# Reshaping a nanobody against a C2 domain

The starting design was a 113-residue nanobody, modelled against the C2 domain of *Caenorhabditis elegans* 1-phosphatidylinositol 4,5-bisphosphate phosphodiesterase epsilon-1. Structures and outcomes alike came from computer prediction, not laboratory measurement.

Target: LLYNKFLPLSKDIAGHSALLLNLTIISGQHVYPNTHYASLYVEIEVIGIHNDCVREKSKVVQRNSVNPIWNHTTQLRIACVDLAFLRIAVCDSGQNGRVVAHRVVPVKCIRPGFRHLPLRTPTNLPI

Starting design: DVQLQASGGGSVQAGGSLRLSCVASQNILIFYAMGWYRQVPGSQRERVALIIGGKTDEAGSVEGRFTISRDNAKNSIYLQMNNLKPEDSAVYYCRALGEYEYWGQGTQVTVSS

Residues are numbered sequentially along each chain, not by an antibody scheme.

The nanobody lay across several target strands and nearby loops. Tyr32, in its CDR1 loop, rested on the target's Phe85, Val104 and Pro106, while CDR2 covered Ile47, Leu83 and Phe85. In CDR3, Arg95 and Glu101 formed salt bridges with the target's Glu45 and Arg87, respectively.

## 1. Positions 32 and 100

Arginine in place of Tyr32 (CDR1) and phenylalanine in place of Tyr100 (CDR3) made predicted binding much weaker. No reliable pose emerged. Tyr100 had lain against the target's His102, Arg103 and Arg120, and phenylalanine keeps its ring, so putting a charge on Tyr32's hydrophobic patch seems the likelier problem.

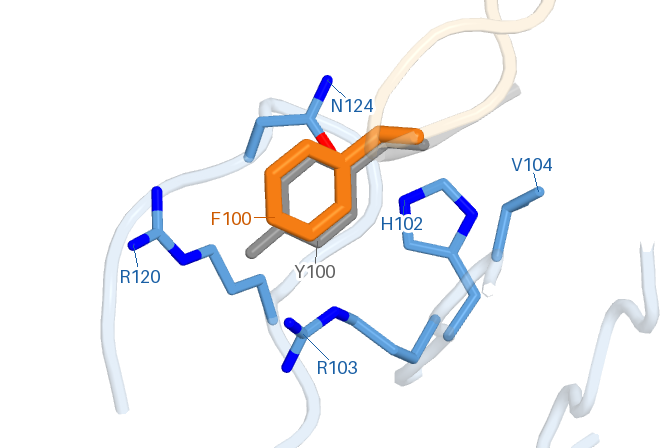
Phenylalanine in place of Tyr100 near the target's His102, Arg103 and Arg120, with the old side chain gray, the new one orange and target residues blue. In every panel, a dashed line is a polar contact in that particular model; only those that persist from model to model count as bonds in the text.

## 2. Position 55

With tyrosine in place of Lys55 in CDR2, the modelled interaction got stronger. Lysine had only grazed the target's Leu83, whereas tyrosine settled against both Leu83 and Ile49. A broad ring probably suits these hydrophobic side chains better than a flexible, charged one. This became the best design so far.

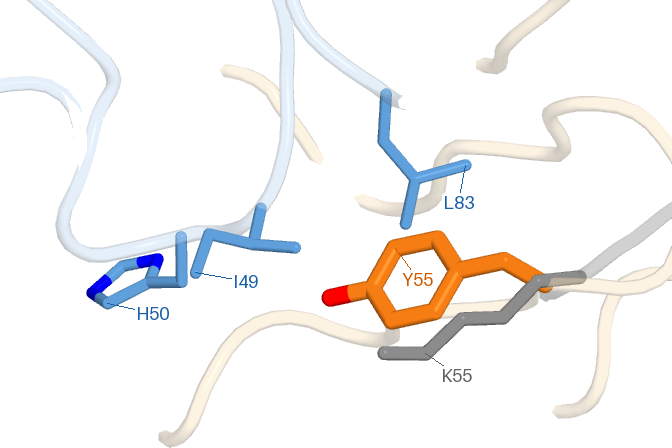
Tyrosine in place of Lys55, with the target's Ile49, His50 and Leu83.

## 3. Positions 100 and 101

Phenylalanine in place of Tyr100 and aspartate in place of Glu101, both in CDR3, left predicted binding about the same. Phenylalanine lost the hydrogen bond to the target's Arg120 but kept the packing and reached Asn124. The shorter acid still paired with the target's Arg87. Neither replacement was kept.

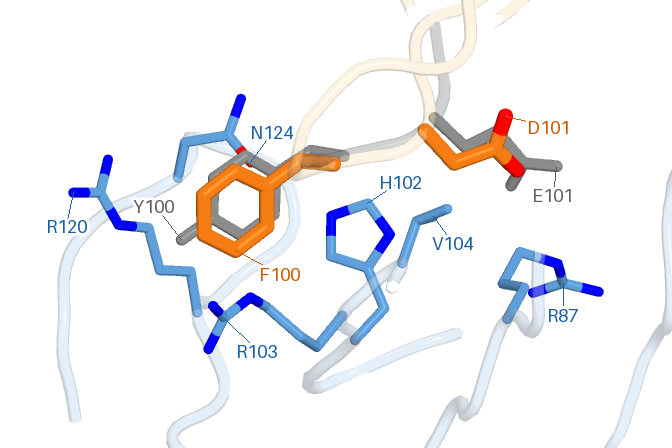
Phenylalanine in place of Tyr100 and aspartate in place of Glu101, near the target's Arg87, His102 and Arg120.

## 4. Positions 50 and 95

Glutamine in place of Leu50 (CDR2) and histidine in place of Arg95 (CDR3) gave a far poorer predicted binder. Leucine had sat against the target's Ile47 and Gly48, which the polar glutamine merely brushed. Histidine lost the salt bridge to the target's Glu45. Either loss could have contributed.

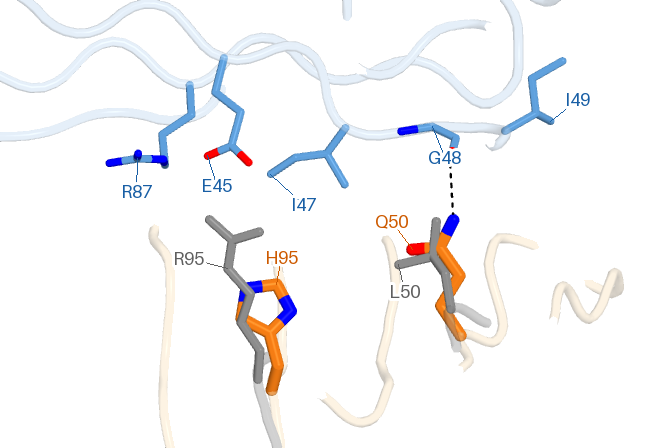
Glutamine in place of Leu50 and histidine in place of Arg95, near the target's Glu45, Ile47 and Gly48.

## 5. Positions 55 and 101

With leucine in place of Tyr55 and aspartate in place of Glu101, predicted binding was far weaker. The model could not place the nanobody with confidence. Aspartate had been tolerated in design 3, which suggests that leucine, though hydrophobic, could not substitute for the ring on the target's Ile49 and Leu83.

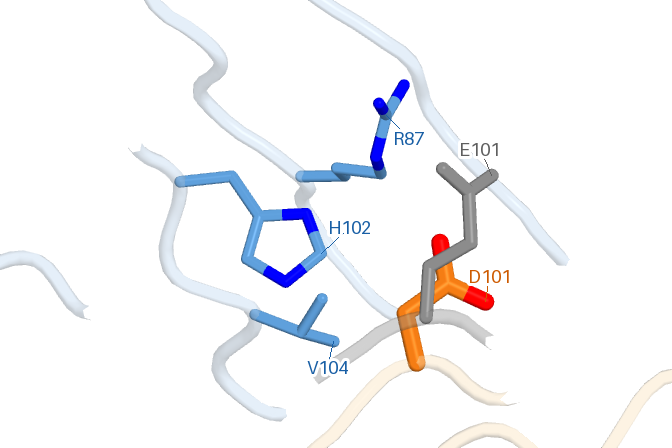
Aspartate in place of Glu101, with the target's Arg87, His102 and Val104.

## 6. Positions 95 and 102

Alanine in place of Arg95 and asparagine in place of Tyr102, both in CDR3, hardly changed the modelled interaction. Gone were the salt bridge to the target's Glu45 and a light touch on Asn124. But the pose shifted: the binder's framework Arg47 took over Glu45, and its Tyr55 and Asp57 hydrogen-bonded to the target's His50, perhaps compensating. Design 2 remained the best design so far.

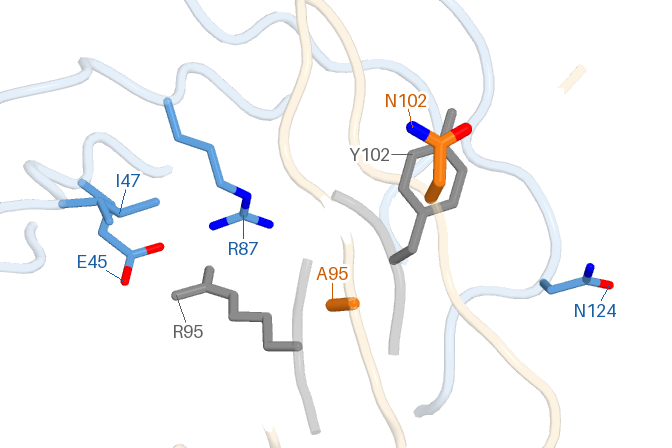
Alanine in place of Arg95 and asparagine in place of Tyr102, near the target's Glu45, Arg87 and Asn124.

## 7. Positions 50 and 101

The design with glutamate in place of Leu50 and leucine in place of Glu101 was predicted to bind much more weakly. Glutamate, a poor match for a hydrophobic surface, lost touch with the target's Ile47 and Gly48. Leucine lay against the target's Arg87 but could not pair with its charge. The binder's Arg95 also lost its salt bridge.

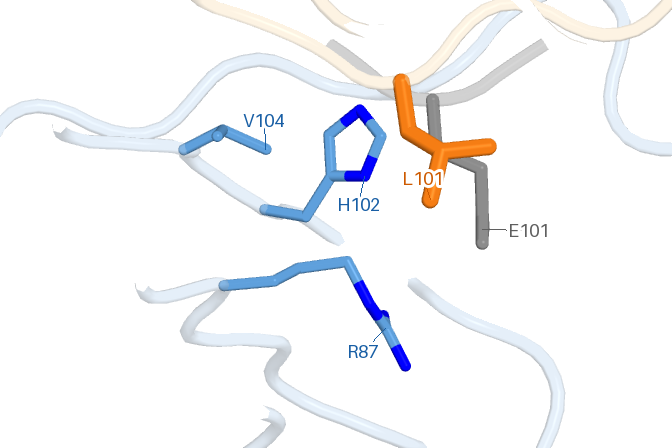
Leucine in place of Glu101, with the target's Arg87, His102 and Val104.

## 8. Positions 53 and 54

Arginine in place of Gly53 and aspartate in place of Gly54, both in CDR2, made a better predicted binder. Neither glycine had steadily touched the target, nor did the aspartate. Arginine formed a salt bridge with the target's Asp82, despite the positive Lys108 nearby. The binder's Tyr55 also gained a hydrogen bond to the backbone of the target's His50, and its Asp57 bonded to that histidine too. Both replacements entered the best design so far, their separate contributions unknown.

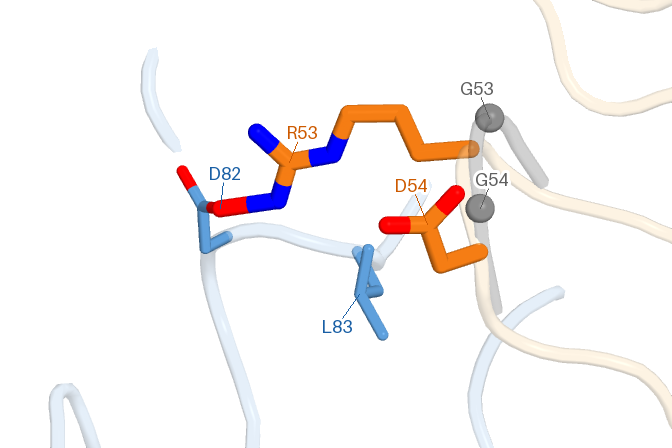
Arginine in place of Gly53 and aspartate in place of Gly54, with the target's Asp82 and Leu83.

## 9. Position 100

Serine in place of Tyr100 left predicted binding essentially unchanged and was not kept. The ring had covered the target's His102, Arg103, Arg120 and Asn124. Serine still touched Arg120 and hydrogen-bonded to His102 and Asn124, so this polar patch apparently did not need an aromatic partner.

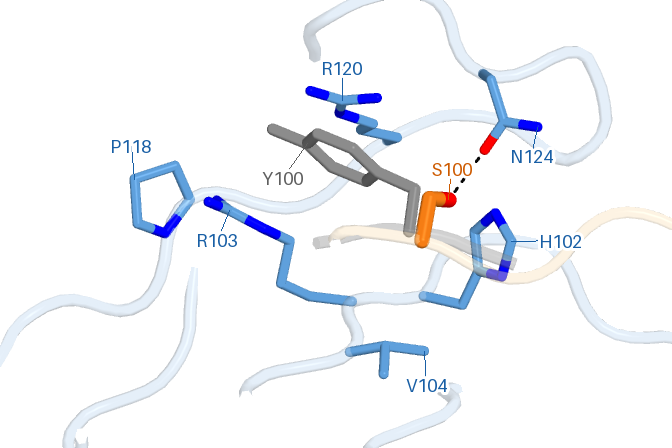
Serine in place of Tyr100, near the target's His102, Arg120 and Asn124.

## 10. Positions 55 and 102

With glycine in place of Tyr55 and methionine in place of Tyr102, the modelled interaction got far weaker. Neither newcomer held a contact, so the packing on the target's Ile49, Leu83 and Asn124 went with the rings. The binder's Arg53 and Asp57 also lost their bonds to Asp82 and His50, hinting that Tyr55 helped position its whole loop.

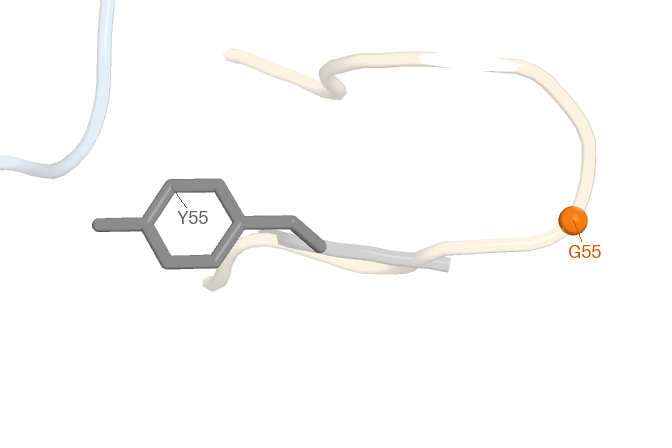
Glycine in place of Tyr55, with the old binder laid onto the new pose and no target residue close enough to draw.

## 11. Positions 53 and 55

Glycine in place of Arg53 and lysine in place of Tyr55 restored two starting residues, and predicted binding was much weaker. Lysine touched the target's Leu83, but the links to Asp82, Ile49 and His50 disappeared. The binder's Asp54 evidently could not sustain that arrangement alone.

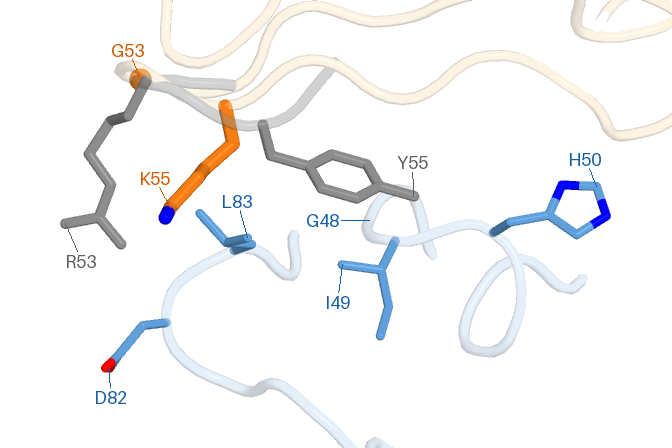
Glycine in place of Arg53 and lysine in place of Tyr55, near the target's Ile49, Asp82 and Leu83.

## 12. Positions 55 and 100

Lysine in place of Tyr55 and tryptophan in place of Tyr100 produced a much poorer predicted binder. The pose moved, and tryptophan spread over a wider area, including the target's Val99, Thr121 and Pro122. Lysine retained only Leu83, while the binder's Arg53 lost its salt bridge. Broader packing in CDR3 apparently could not offset the losses in CDR2.

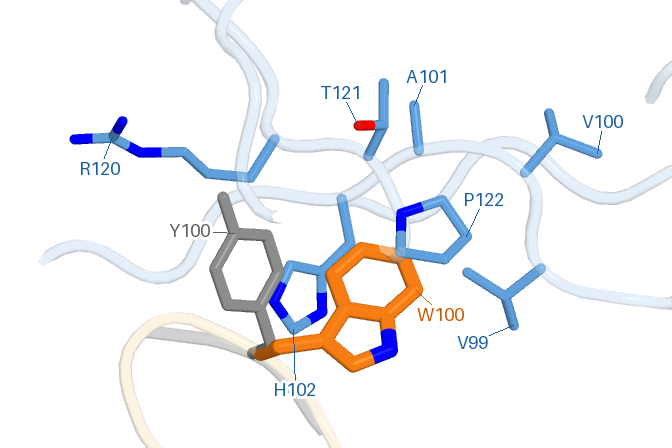
Tryptophan in place of Tyr100 near the target's Val99, His102 and Pro122, with the old binder laid onto the new pose.

## 13. Positions 55 and 100

With proline in place of Tyr55 and asparagine in place of Tyr100, the nanobody was predicted to bind far more weakly. There was no dependable pose to inspect. Position 100 had already accepted polar serine, so suspicion falls on proline, which removes the aromatic ring and constrains the backbone.

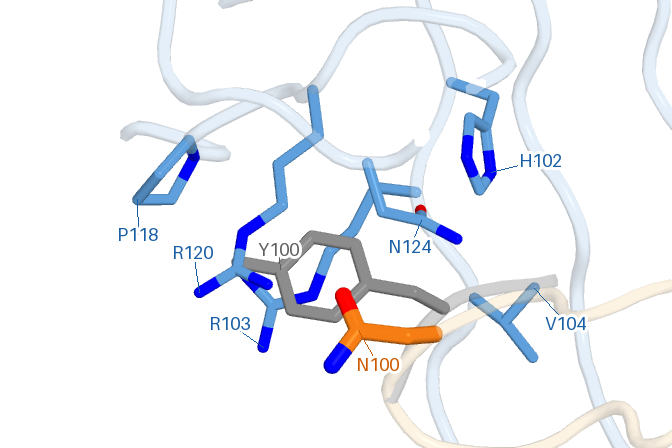
Asparagine in place of Tyr100 near the target's His102, Arg120 and Asn124, with the variant laid onto the earlier design's pose.

## 14. Positions 58 and 100

Tyrosine in place of Glu58 (CDR2) and isoleucine in place of Tyr100 strengthened the modelled interaction. Glutamate had made no lasting contact, and tyrosine only skimmed the target's His50. Isoleucine stayed against the target's His102, Arg120 and Asn124 but left Arg103. These contacts do not explain the gain. With both replacements, this became the best design so far.

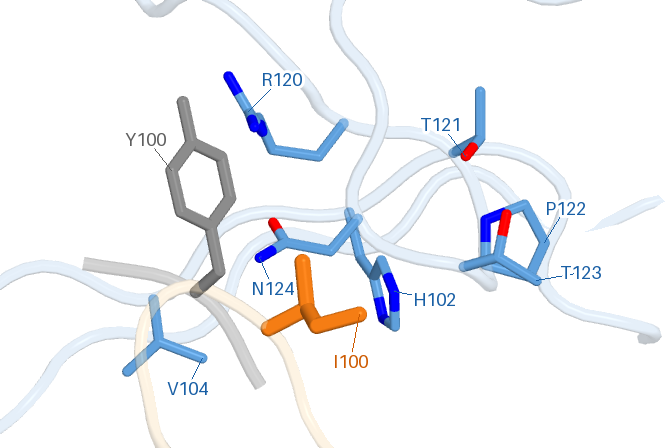
Isoleucine in place of Tyr100, near the target's His102, Arg120 and Asn124.

## 15. Positions 32 and 33

Predicted binding was far weaker with arginine in place of Tyr32 and tyrosine in place of Ala33, both in CDR1. Arginine kept the target's Phe85 but lost Val104 and Pro106. The new tyrosine pressed on Ile47, which alanine had only grazed, and on Phe85. The pose shifted and CDR2 lost bonds, possibly through crowding, the new charge or both.

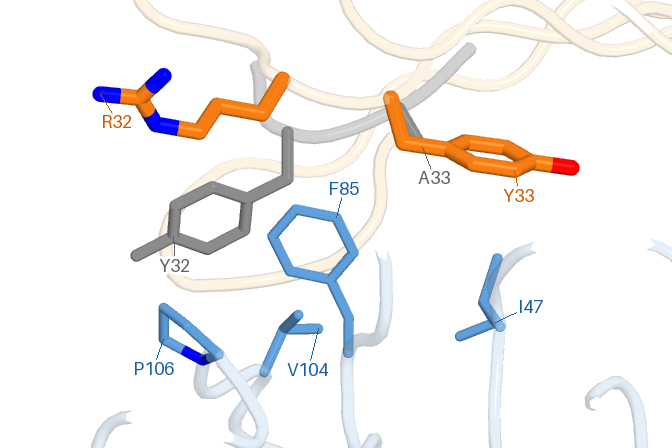
Arginine in place of Tyr32 and tyrosine in place of Ala33, with the target's Ile47, Phe85, Val104 and Pro106.

## 16. Positions 53 and 101

Asparagine in place of Arg53 and leucine in place of Glu101 made a poorer predicted binder. Asparagine did not reach the target's Asp82, and leucine touched Arg87 without pairing with it and left His102. The missing salt bridges plausibly explain the decline.

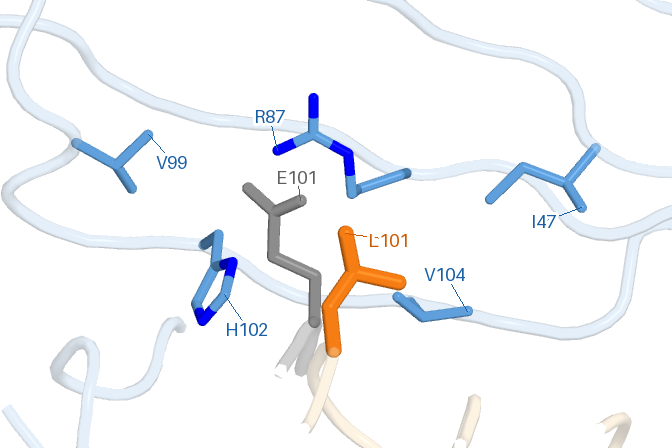
Leucine in place of Glu101, near the target's Ile47, Arg87 and His102.

## 17. Positions 95 and 101

With lysine in place of Arg95 and aspartate in place of Glu101, the modelled interaction became much weaker, although both charges were preserved. Aspartate still paired with the target's Arg87, but lysine failed to engage Glu45. Unlike in design 6, no other residue stepped in, so leaving Glu45 unpartnered may have been the cost.

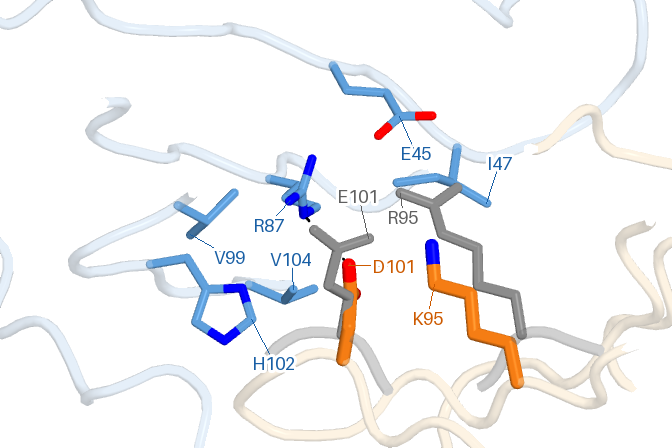
Lysine in place of Arg95 and aspartate in place of Glu101, near the target's Glu45, Arg87 and His102.

## 18. Position 99

Asparagine in place of Glu99 in CDR3 made little difference to predicted binding and was not kept. The salt bridge to the target's Arg103 vanished, while the backbone hydrogen bond to Val104 survived. That salt bridge seems to have contributed little.

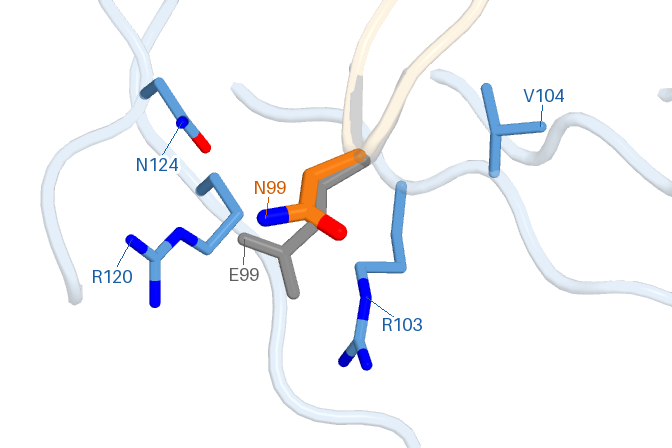
Asparagine in place of Glu99, near the target's Arg103 and Val104.

## 19. Position 57

Arginine in place of Asp57 in CDR2 made predicted binding much weaker. It still lay against the target's His50 but lost the hydrogen bond. Aspartate can accept a hydrogen bond from histidine, whereas arginine's side chain is a bulky, positive donor, which probably suited this spot poorly.

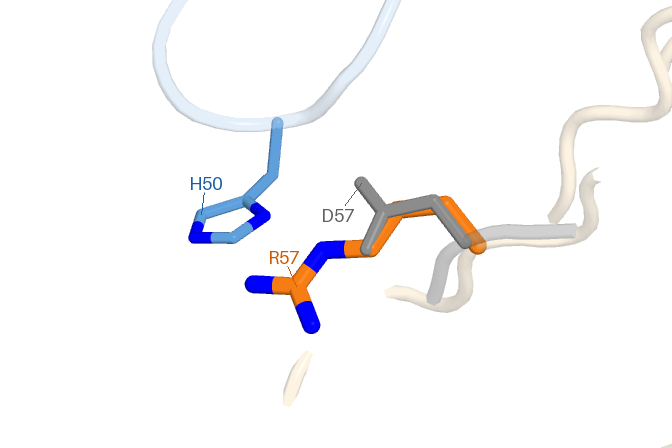
Arginine in place of Asp57, beside the target's His50.

## What this target wants

Design 14 was the best overall, a far better predicted binder than the start, with a confidently modelled interface. Its new residues were Arg53, Asp54, Tyr55, Tyr58 and Ile100.

Final design: DVQLQASGGGSVQAGGSLRLSCVASQNILIFYAMGWYRQVPGSQRERVALIIRDYTDYAGSVEGRFTISRDNAKNSIYLQMNNLKPEDSAVYYCRALGEIEYWGQGTQVTVSS

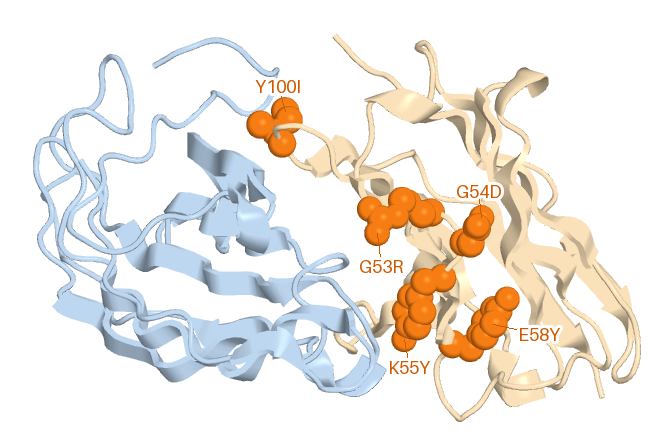
The final complex, with the target pale blue, the binder pale orange and side chains that differ from the start as orange spheres.

The clearest evidence came from single replacements in CDR2. The predictions favor tyrosine at binder position 55, against the target's Ile49 and Leu83, and a hydrogen-bond acceptor such as aspartate at 57, facing His50.

Paired replacements suggest keeping the binder's Tyr32 on the Phe85, Val104 and Pro106 patch, and its hydrophobic Leu50 on Ile47. They also favor complementary charges: arginine at 53 for the target's Asp82, an acid at 101 for Arg87, and an arginine reaching Glu45, usually from 95. Positions 99 and 100 looked more forgiving, with asparagine accepted at 99 and phenylalanine, serine or isoleucine at 100.

The predictions argue against losing the ring at 55, putting arginine at 57, or bringing polar or charged side chains onto the hydrophobic patches under 32 and 50. They also caution against assuming that lysine can stand in for arginine at 95.